# Side-chain swaps in a nanobody against a bacterial hydrolase-like protein

The target is a bacterial KANL3/Tex30 alpha/beta hydrolase-like domain-containing protein.

Target sequence: MDDVRYALDFLSHRYPGIPVILAGFSFGAYVGLRVGAVDGRVRALIGLGVPARSFNGDTLQGCTKPKLIIHGSRDEIAPYPLTARWFEQLPAPKTMIAVEGADHFFQGRLDEVQTIIASFVQTL

Starting nanobody, numbered sequentially along the chain: QVQLQESGGGLVQAGGSLRLSCTVSGRTSSSFTMGWFRQAAGKGREFVAAMVWGNNFTYHTDSVKGRFTISKDSAKNTMYLQMNSLKPEDTAVYYCAHFSASIISRNVDEVDNWGQGTQVTVSS

In silico complex, binder last:
Amino acid sequence: MDDVRYALDFLSHRYPGIPVILAGFSFGAYVGLRVGAVDGRVRALIGLGVPARSFNGDTLQGCTKPKLIIHGSRDEIAPYPLTARWFEQLPAPKTMIAVEGADHFFQGRLDEVQTIIASFVQTL
Amino acid sequence: QVQLQESGGGLVQAGGSLRLSCTVSGRTSSSFTMGWFRQAAGKGREFVAAMVWGNNFTYHTDSVKGRFTISKDSAKNTMYLQMNSLKPEDTAVYYCAHFSASIISRNVDEVDNWGQGTQVTVSS
């Protein structure tokens, strides 16, 4: 988590006043979402292949930032049903996109992931 | 419990426009997703567009992006699909879909409730 905070410190000094969208993949989503949910420099959160088990019941309560979760329906490393259950407990605003047939790494589906992220950013 | 009533289908020339409506009634969850699917003759139902009701996030399939716009009127519990620049390949039965969660999925098995369908026919 300290590495994420150091990166936010660097960006805030180099680009003062510019809002940050924090995105993380897999374990990086676990770390990034927890730091970004409470850090005032972060405008919105994106989690890719989120390992719900790692959150150990932490549902980011109190977070009013827009949250986007992107997850493959065939993810065997971070099982989709567990992430969907965890997602349901998150505070609004929130959105989850199931990428049907995709694995943990979204192999062959990265164009679709990019399109989803672009659509989310446009709503900010 | 949830009931969906579609309207607005019809016959239109290529290049024309139609607006579909879907009124939602019955008990919904506090957080849900509404969407449009379509089924051309001899084909399966395919995803067109969806929105998360509470946060206005929208997502459109690539083939309709820029031409179709999903929207809502919360006071009327009504979702719309504005279809512009219609093409003959858009001819299909259009179905309103309800998901009991804030999850957007192209998987028809994830849909909790369907409307009756409304025919859109685009002549060349």
């Amino acid at each position: 988590m300290d590495d994420v905070r150091y990166a936010l410190d660097f960006l805030s000094h180099r680009y003062p006043g510019i809002p940050v969208i924090l995105a993380g993949f897999s374990f990086g989503a676990y770390v990034g979402l927890r730091v970004g949910a409470v850090d005032g420099r972060v405008r919105a959160l994106i989690g890719l292949g989120v390992p719900a088990r790692s959150f150990n019941g932490d549902t980011l309560q109190g977070c009013t930032k827009p949250k986007l979760i992107i997850h493959g329906s065939r993810d065997e490393i971070a099982p989709y049903p567990l992430t969907a259950r965890w997602f349901e407990q998150l505070p609004a605003p929130k959105t989850m996109i199931a990428v049907e047939g995709a694995d943990h790494f979204f192999q062959g589906r990265l164009d679709e992931v990019q399109t989803i992220i672009a659509s989310f950013v446009q709503t900010l | 419990q949830v009931q969906l009533q579609e309207s607005g289908g019809g016959l239109v020339q290529a290049g024309g426009s139609l607006r579909l409506s879907c009124t939602v009634s019955g008990r919904t969850s506090s957080s849900f997703t509404m969407g449009w699917f379509r089924q051309a003759a001899g084909k399966g139902r395919e995803f067109v567009a969806a929105m998360v009701w509470g946060n206005n996030f929208t997502y459109h399939t690539d083939s309709v992006k820029g031409r179709f716009t999903i929207s809502k009127d919360s006071a009327k519990n009504t979702m719309y699909l504005q279809m512009n620049s219609l093409k003959p390949e858009d001819t299909a039965v259009y179905y309103c879909a309800h998901f009991s969660a804030s999850i957007i999925s192209r998987n028809v098995d994830e849909v909790d409730n369907w409307g009756q369908g409304t025919q859109v026919t685009v002549s060349s």

Every structure and outcome here comes from computer prediction, with nothing measured in a lab.

1. Q: How does F57A alter the nanobody's predicted interaction with the target? A: It greatly diminishes it. In the starting design, Phe57 of CDR2 rests against the target's Thr95 and Ile97, on a strand, and Ser119 and Phe120, on a helix. With alanine, no reliable pose emerges. A methyl group probably cannot span that largely nonpolar patch as the ring does.

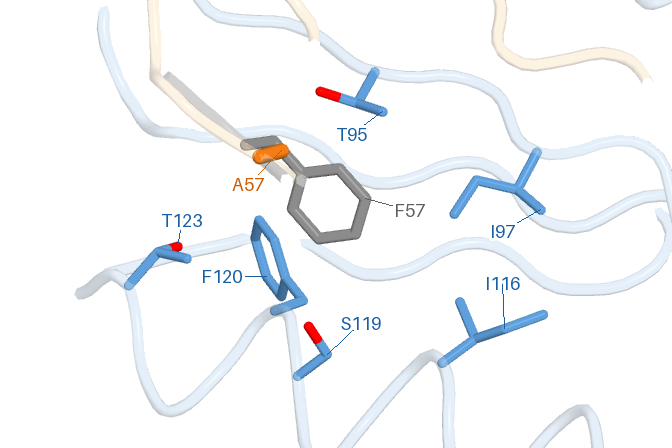
F57A near target Thr95, Ile97, Ser119 and Phe120, with the old side chain in gray, the new one in orange and target residues in blue. Here and below, any dashes link polar atoms that lie close in one sampled model; a bond that most other predictions lack is treated as absent in the text.

2. Q: Are S31D and S105T together expected to enhance or reduce affinity? A: They are expected to enhance it. In CDR1, Ser31 only grazes the target's Lys94, whereas Asp31 forms a salt bridge with it. In CDR3, Ser105 brushes target Ala98 and Glu100, and Thr105 brushes just Ala98. The charge pair is the likelier explanation, though neither swap is tried alone. Both carry forward.

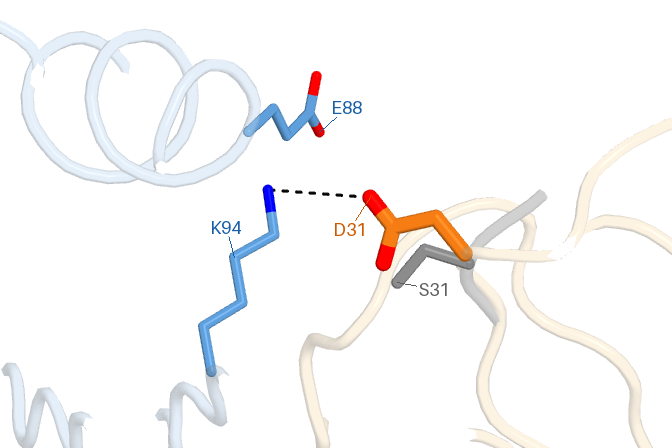
Close-up of S31D with target Glu88 and Lys94.

3. Q: For binding, is the F57L plus S102F variant an upgrade or a downgrade? A: A predicted downgrade. Leu57 keeps most of the ring's partners but trades target Ile97 for Thr123. In CDR3, Phe102 makes the same contacts as serine, with target Phe87, Lys94 and the Met96 backbone. The nanobody gains hydrogen bonds through Thr58 and Tyr59, but loses Val52's packing and Asn55's bond to the target's Lys94 backbone. Either swap could be responsible, and neither is kept.

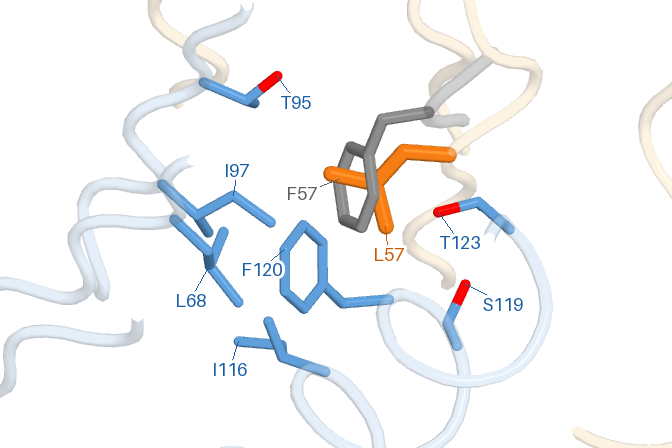
Close-up of F57L with target residues including Thr95, Ile97, Phe120 and Thr123.

4. Q: Is the nanobody a worse binder after F57V than the best design so far? A: Yes, it is predicted to bind worse. Of phenylalanine's partners on the target, valine holds only Thr95. New hydrogen bonds from the nanobody's Thr58 to target Ser119, and from Tyr59 to target Glu112, do not make up the difference. Being hydrophobic seems insufficient here without the ring's reach and shape.

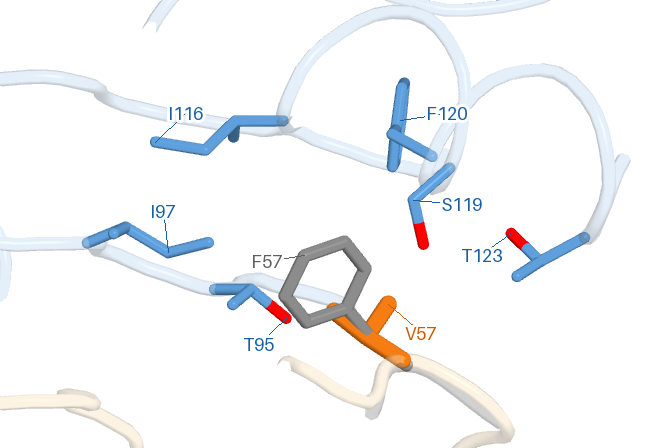
Close-up of F57V with target residues including Thr95, Ile97, Ser119 and Phe120.

5. Q: What does N55T do to the modelled interaction? A: It greatly enhances it. Asn55 in CDR2 hydrogen-bonds to the target's Thr95 and the backbone of Lys94. Threonine only skims those residues and Pro93, and the nanobody's Phe57 loses its packing against target Ile97. These contacts do not explain the gain, although a shorter, branched side chain might suit the loop's shape. Thr55 joins the best design so far.

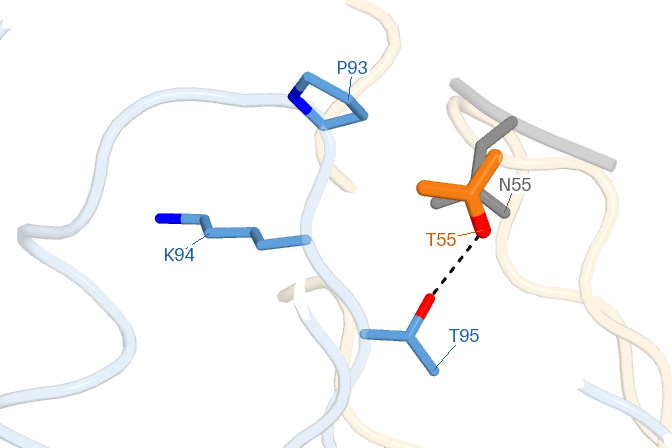
Close-up of N55T with target Pro93, Lys94 and Thr95.

6. Q: Should we expect N56Y to raise or lower affinity? A: It is expected to lower it sharply. This CDR2 position makes only glancing contact with target Thr123, as either asparagine or tyrosine. Elsewhere, the nanobody's Phe57 regains target Ile97 while Tyr59 loses it, and Arg106 loses its hydrogen bond to the target's Ala98 backbone. The bulky ring may act indirectly, by disturbing how the loop sits.

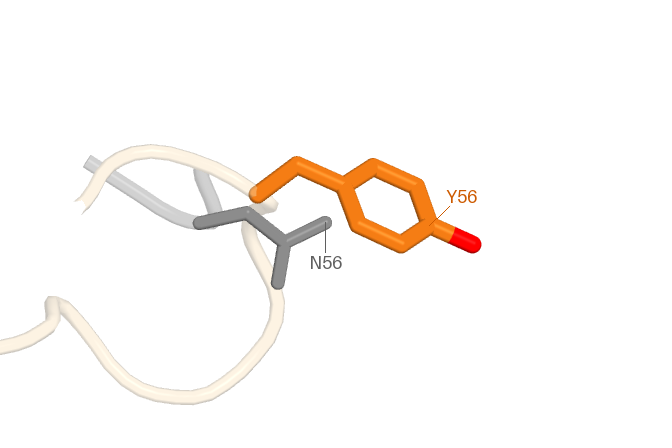
Close-up of N56Y, with no target residue near enough to be drawn.

7. Q: Do T55I and E110D make an upgrade or a downgrade? A: A large predicted downgrade. Isoleucine keeps threonine's branching but lacks its hydroxyl, and its light contacts shift from target Pro93, Lys94 and Thr95 to Thr95 and Thr123. CDR3 position 110 stays at the fringe of target Tyr80. Despite some new contacts from Phe57 and Tyr59, the nanobody loses Asp31's salt bridge and Ala101's packing on target Glu88. That suggests a shifted fit, which cannot be pinned on either swap.

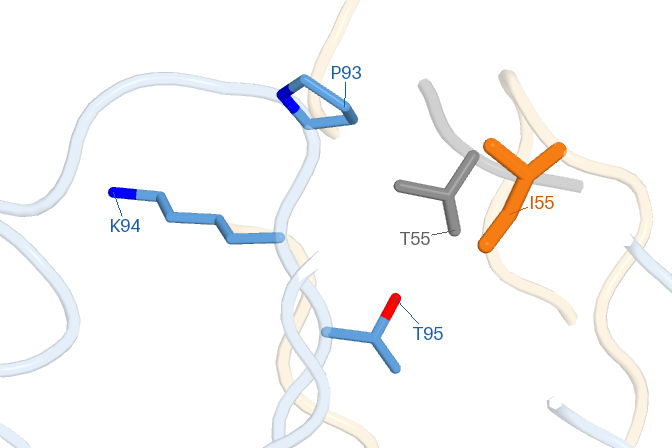
Close-up of T55I with target Pro93, Lys94 and Thr95.

8. Q: Does Y59P leave a worse binder than the best design so far? A: Yes, predicted binding is far worse. Tyr59 in CDR2 lies against target Ile97 and Ile116, and proline retains only Ile97. The nanobody's Arg106 also loses its bond to the target's Ala98 backbone. Proline restricts the main chain and has no amide hydrogen to donate, so distortion of CDR2 may matter more than the missing ring.

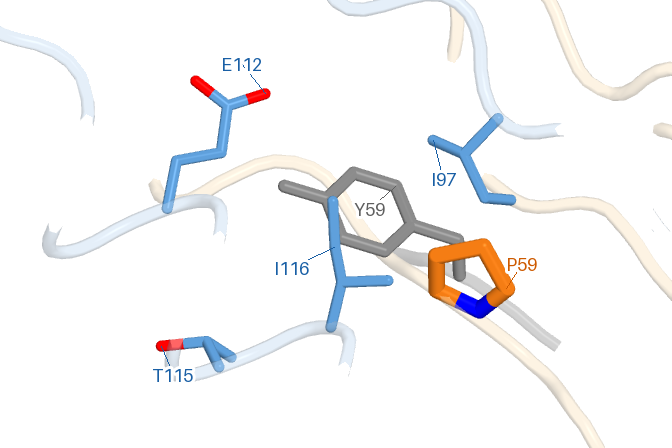
Close-up of Y59P with target Ile97, Glu112, Thr115 and Ile116.

9. Q: How does N56G change the predicted interaction? A: It enhances it. Asn56 hardly reaches target Thr123, and glycine makes no lasting contact at all, so direct contacts cannot account for the result. Glycine permits backbone angles that other residues find costly, which may help CDR2 settle. A preference for a small, flexible residue would also fit tyrosine's poor showing here. Gly56 carries forward.

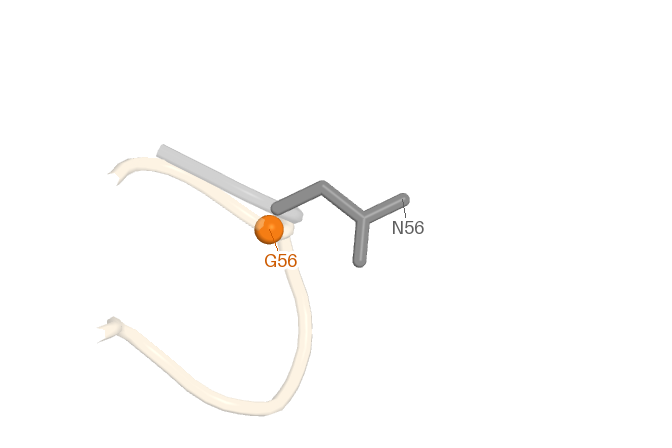
Close-up of N56G, where no target residue lies close enough to appear.

10. Q: Is the pair Y59L and I103D expected to enhance or reduce affinity? A: It is expected to reduce it greatly, and no dependable pose is found. Beforehand, Tyr59 touches target Ile116, while Ile103 in CDR3 nestles against target Ala84, Phe87 and Met96. Putting a carboxylate in that nonpolar patch would plausibly be costly, as it must shed water with no positive partner. Still, the accompanying leucine prevents a firm verdict.

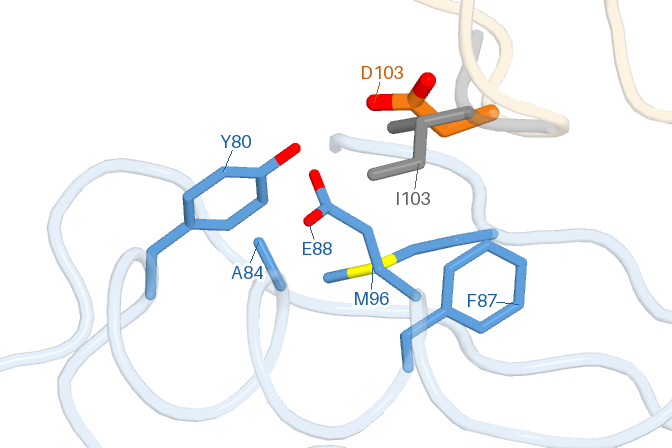
Close-up of I103D with target residues including Ala84, Phe87 and Met96.

11. Q: Is the variant with T55G and Y59D a step up or down for binding? A: A big step down, by prediction. In the best design so far, Thr55 now sits snugly against target Pro93 and Lys94 and hydrogen-bonds to Thr95. Glycine gives all this up, and Asp59 abandons tyrosine's contact with target Ile116. CDR3 rearranges too, gaining some hydrogen bonds but losing packing from Ser102 to target Phe87 and from Ile103 to target Ala84. This variant alone cannot separate the two swaps.

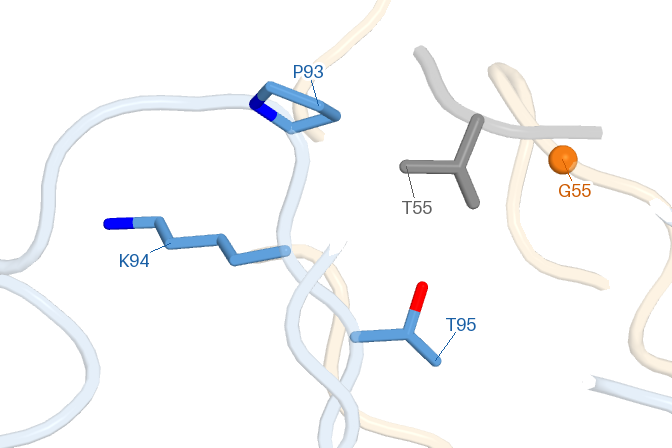
Close-up of T55G with target Pro93, Lys94 and Thr95.

12. Q: Is the nanobody a worse binder with A101E and N107Y? A: Yes, it is predicted to be far worse, with no trustworthy pose. Both positions are in CDR3, where Ala101 lies against target Glu88 and Asn107 just brushes target Glu100. Glutamate at 101 would bring a larger, negative side chain up to another negative one. Repulsion is a reasonable guess, though tyrosine's bulk could also contribute.

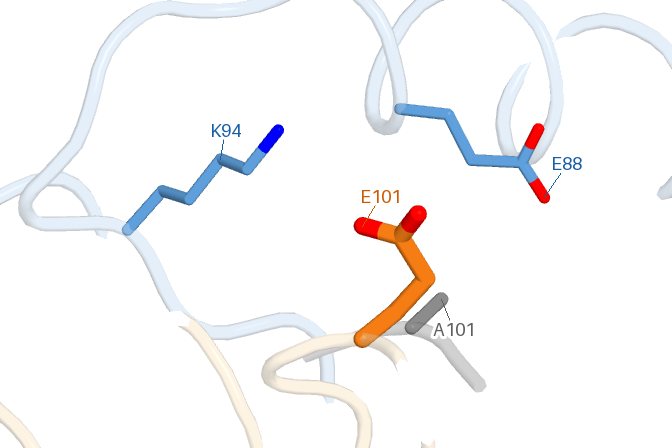
Close-up of A101E with target Glu88 and Lys94.

13. Q: What effect does S102D have on the computed interaction? A: It greatly diminishes it. Aspartate preserves serine's contact with target Phe87 and its main-chain hydrogen bond to Met96, and it also touches Lys94, though without a salt bridge. Meanwhile, the nanobody's Thr55 loses target Lys94 and Ile103 loses target Ala84. Extra size and charge beside the aromatic ring may unsettle the fit, so a nearby lysine does not guarantee that an acid will help.

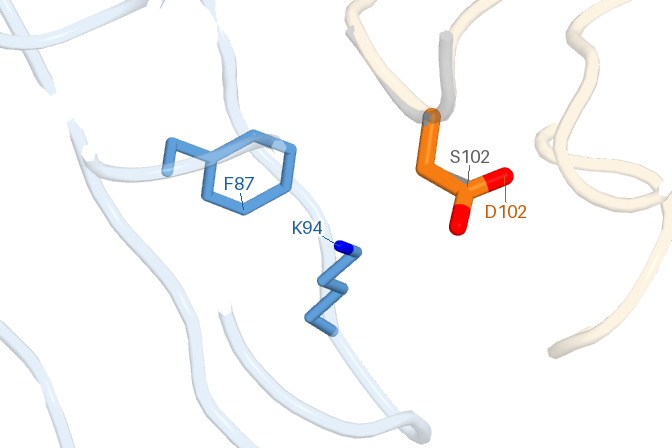
Close-up of S102D with target Phe87 and Lys94.

14. Q: Is R106K expected to enhance or reduce affinity? A: It is expected to do neither. Arg106 in CDR3 forms a salt bridge with target Glu112 and a hydrogen bond to the Ala98 backbone, but sits close to the target's positive Arg109. Lysine keeps the salt bridge and drops both the hydrogen bond and the like-charge encounter. Those changes may cancel, or may both be minor. Arginine stays.

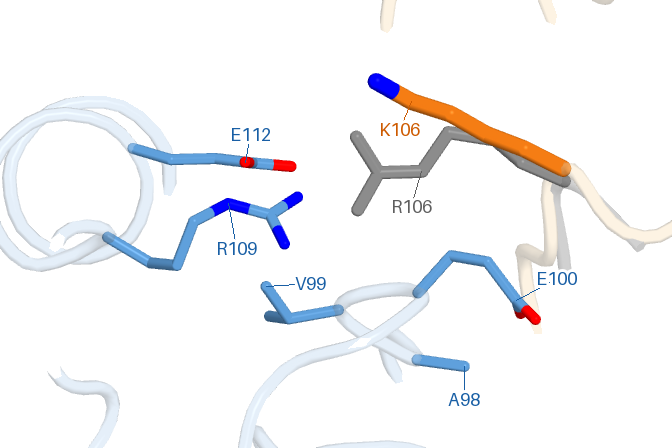
Close-up of R106K with target residues including Ala98, Arg109 and Glu112.

15. Q: On its own, is F57L an upgrade or a downgrade? A: A large predicted downgrade. Leucine still meets target Thr95, Ser119 and Phe120 but again misses Ile97. The nanobody's Thr55 also loses its packing and hydrogen bond, while Tyr59 and Arg106 pick up contacts with target Glu112 and Glu100, respectively. As with alanine and valine, leucine seems a poor stand-in for the broad, flat ring, which may also help position the rest of CDR2.

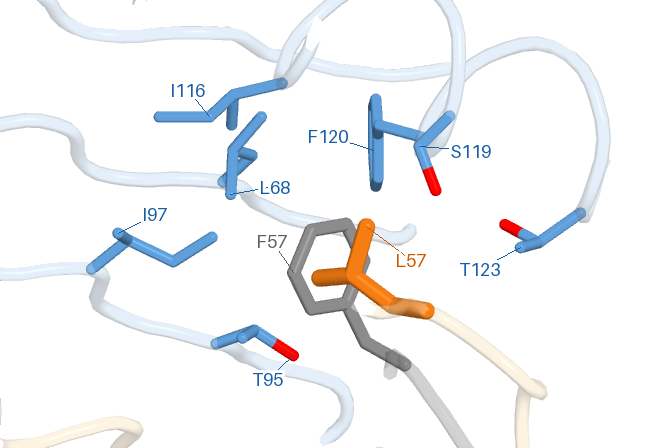
Close-up of F57L with target residues including Thr95, Ile97, Ser119 and Phe120.

16. Q: Do Y59D and T105S give a worse binder than the best design so far? A: No, it is predicted to bind better. Asp59 has no stable target contact, where tyrosine touched Ile116. Ser105, restoring the starting residue, lightly meets target Ala98 and Glu100, where threonine had no steady partner. The nanobody's Arg106 loses its salt bridge and hydrogen bond, along with its proximity to target Arg109. The contacts leave the gain unexplained, and both swaps carry forward. Since Asp59 is tolerated here, suspicion for variant 11 leans toward T55G, although position 105 also differs.

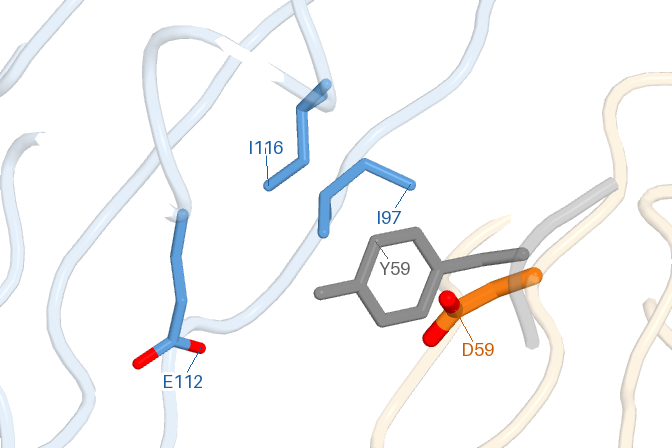
Close-up of Y59D with target Ile97, Glu112 and Ile116.

17. Q: How do V52W and T55L alter the predicted interaction? A: They greatly diminish it, leaving no convincing pose. Val52 in CDR2 only grazes target Lys94 and Thr95, while Thr55 fits against Pro93 and Lys94 and hydrogen-bonds to Thr95. Tryptophan adds considerable bulk, and leucine removes the hydroxyl. Crowding or the lost bond could each be responsible, and neither swap is kept.

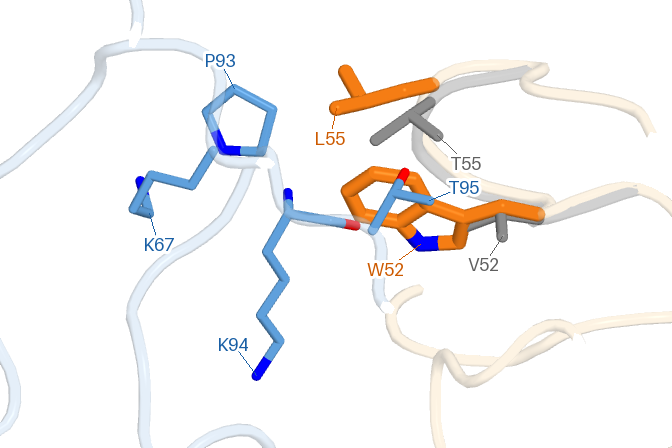
T55L and V52W laid onto the earlier design's pose, with target Lys67, Pro93, Lys94 and Thr95.

The best design overall is variant 16, which differs from the start by S31D, N55T, N56G and Y59D. Its interface is modelled with confidence, and it is predicted to bind far better than the starting nanobody.

Final sequence: QVQLQESGGGLVQAGGSLRLSCTVSGRTSSDFTMGWFRQAAGKGREFVAAMVWGTGFTDHTDSVKGRFTISKDSAKNTMYLQMNSLKPEDTAVYYCAHFSASIISRNVDEVDNWGQGTQVTVSS

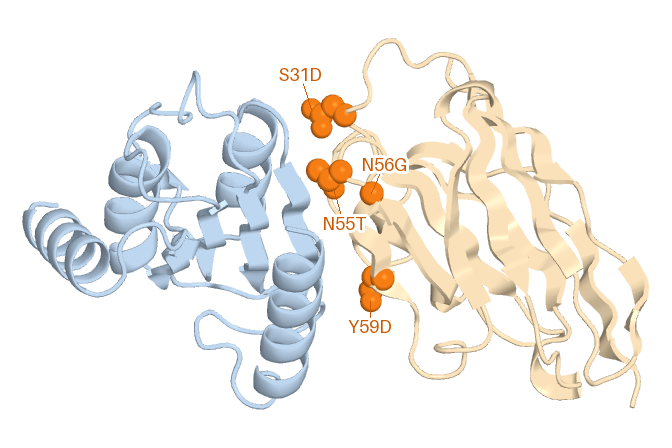
The whole final complex, with the target in pale blue, the nanobody in pale orange and side chains that differ from the start as orange spheres.

So what does this target want? The predictions favor a binder that engages its Lys94 to Ala98 strand and the neighboring helices. In CDR3, the nanobody's Ser102 and Ile104 make main-chain hydrogen bonds to target Met96 and Ala98. Hydrophobic Ile103 covers target Ala84, Phe87 and Met96, and Ile104 lies on Ile97. Small, neutral residues appear to suit nanobody positions 101 and 102, while Asn107 rests against target Glu100.

In CDR2, the predictions favor phenylalanine at 57, spanning target Thr95, Ile97, Ser119 and Phe120. They also favor compact, polar threonine at 55 and flexible glycine at 56. In CDR1, Asp31 supplies a charge partner for target Lys94, though its benefit is seen only alongside another swap. The final design manages without a contact from position 59 or a salt bridge from Arg106.

The clearest things to avoid are smaller aliphatic residues at nanobody position 57, tyrosine at 56, proline at 59 and aspartate at 102. Acids at 101 or 103, tryptophan at 52 and replacements for Thr55 also fare badly in the predictions, but that evidence comes only from paired swaps.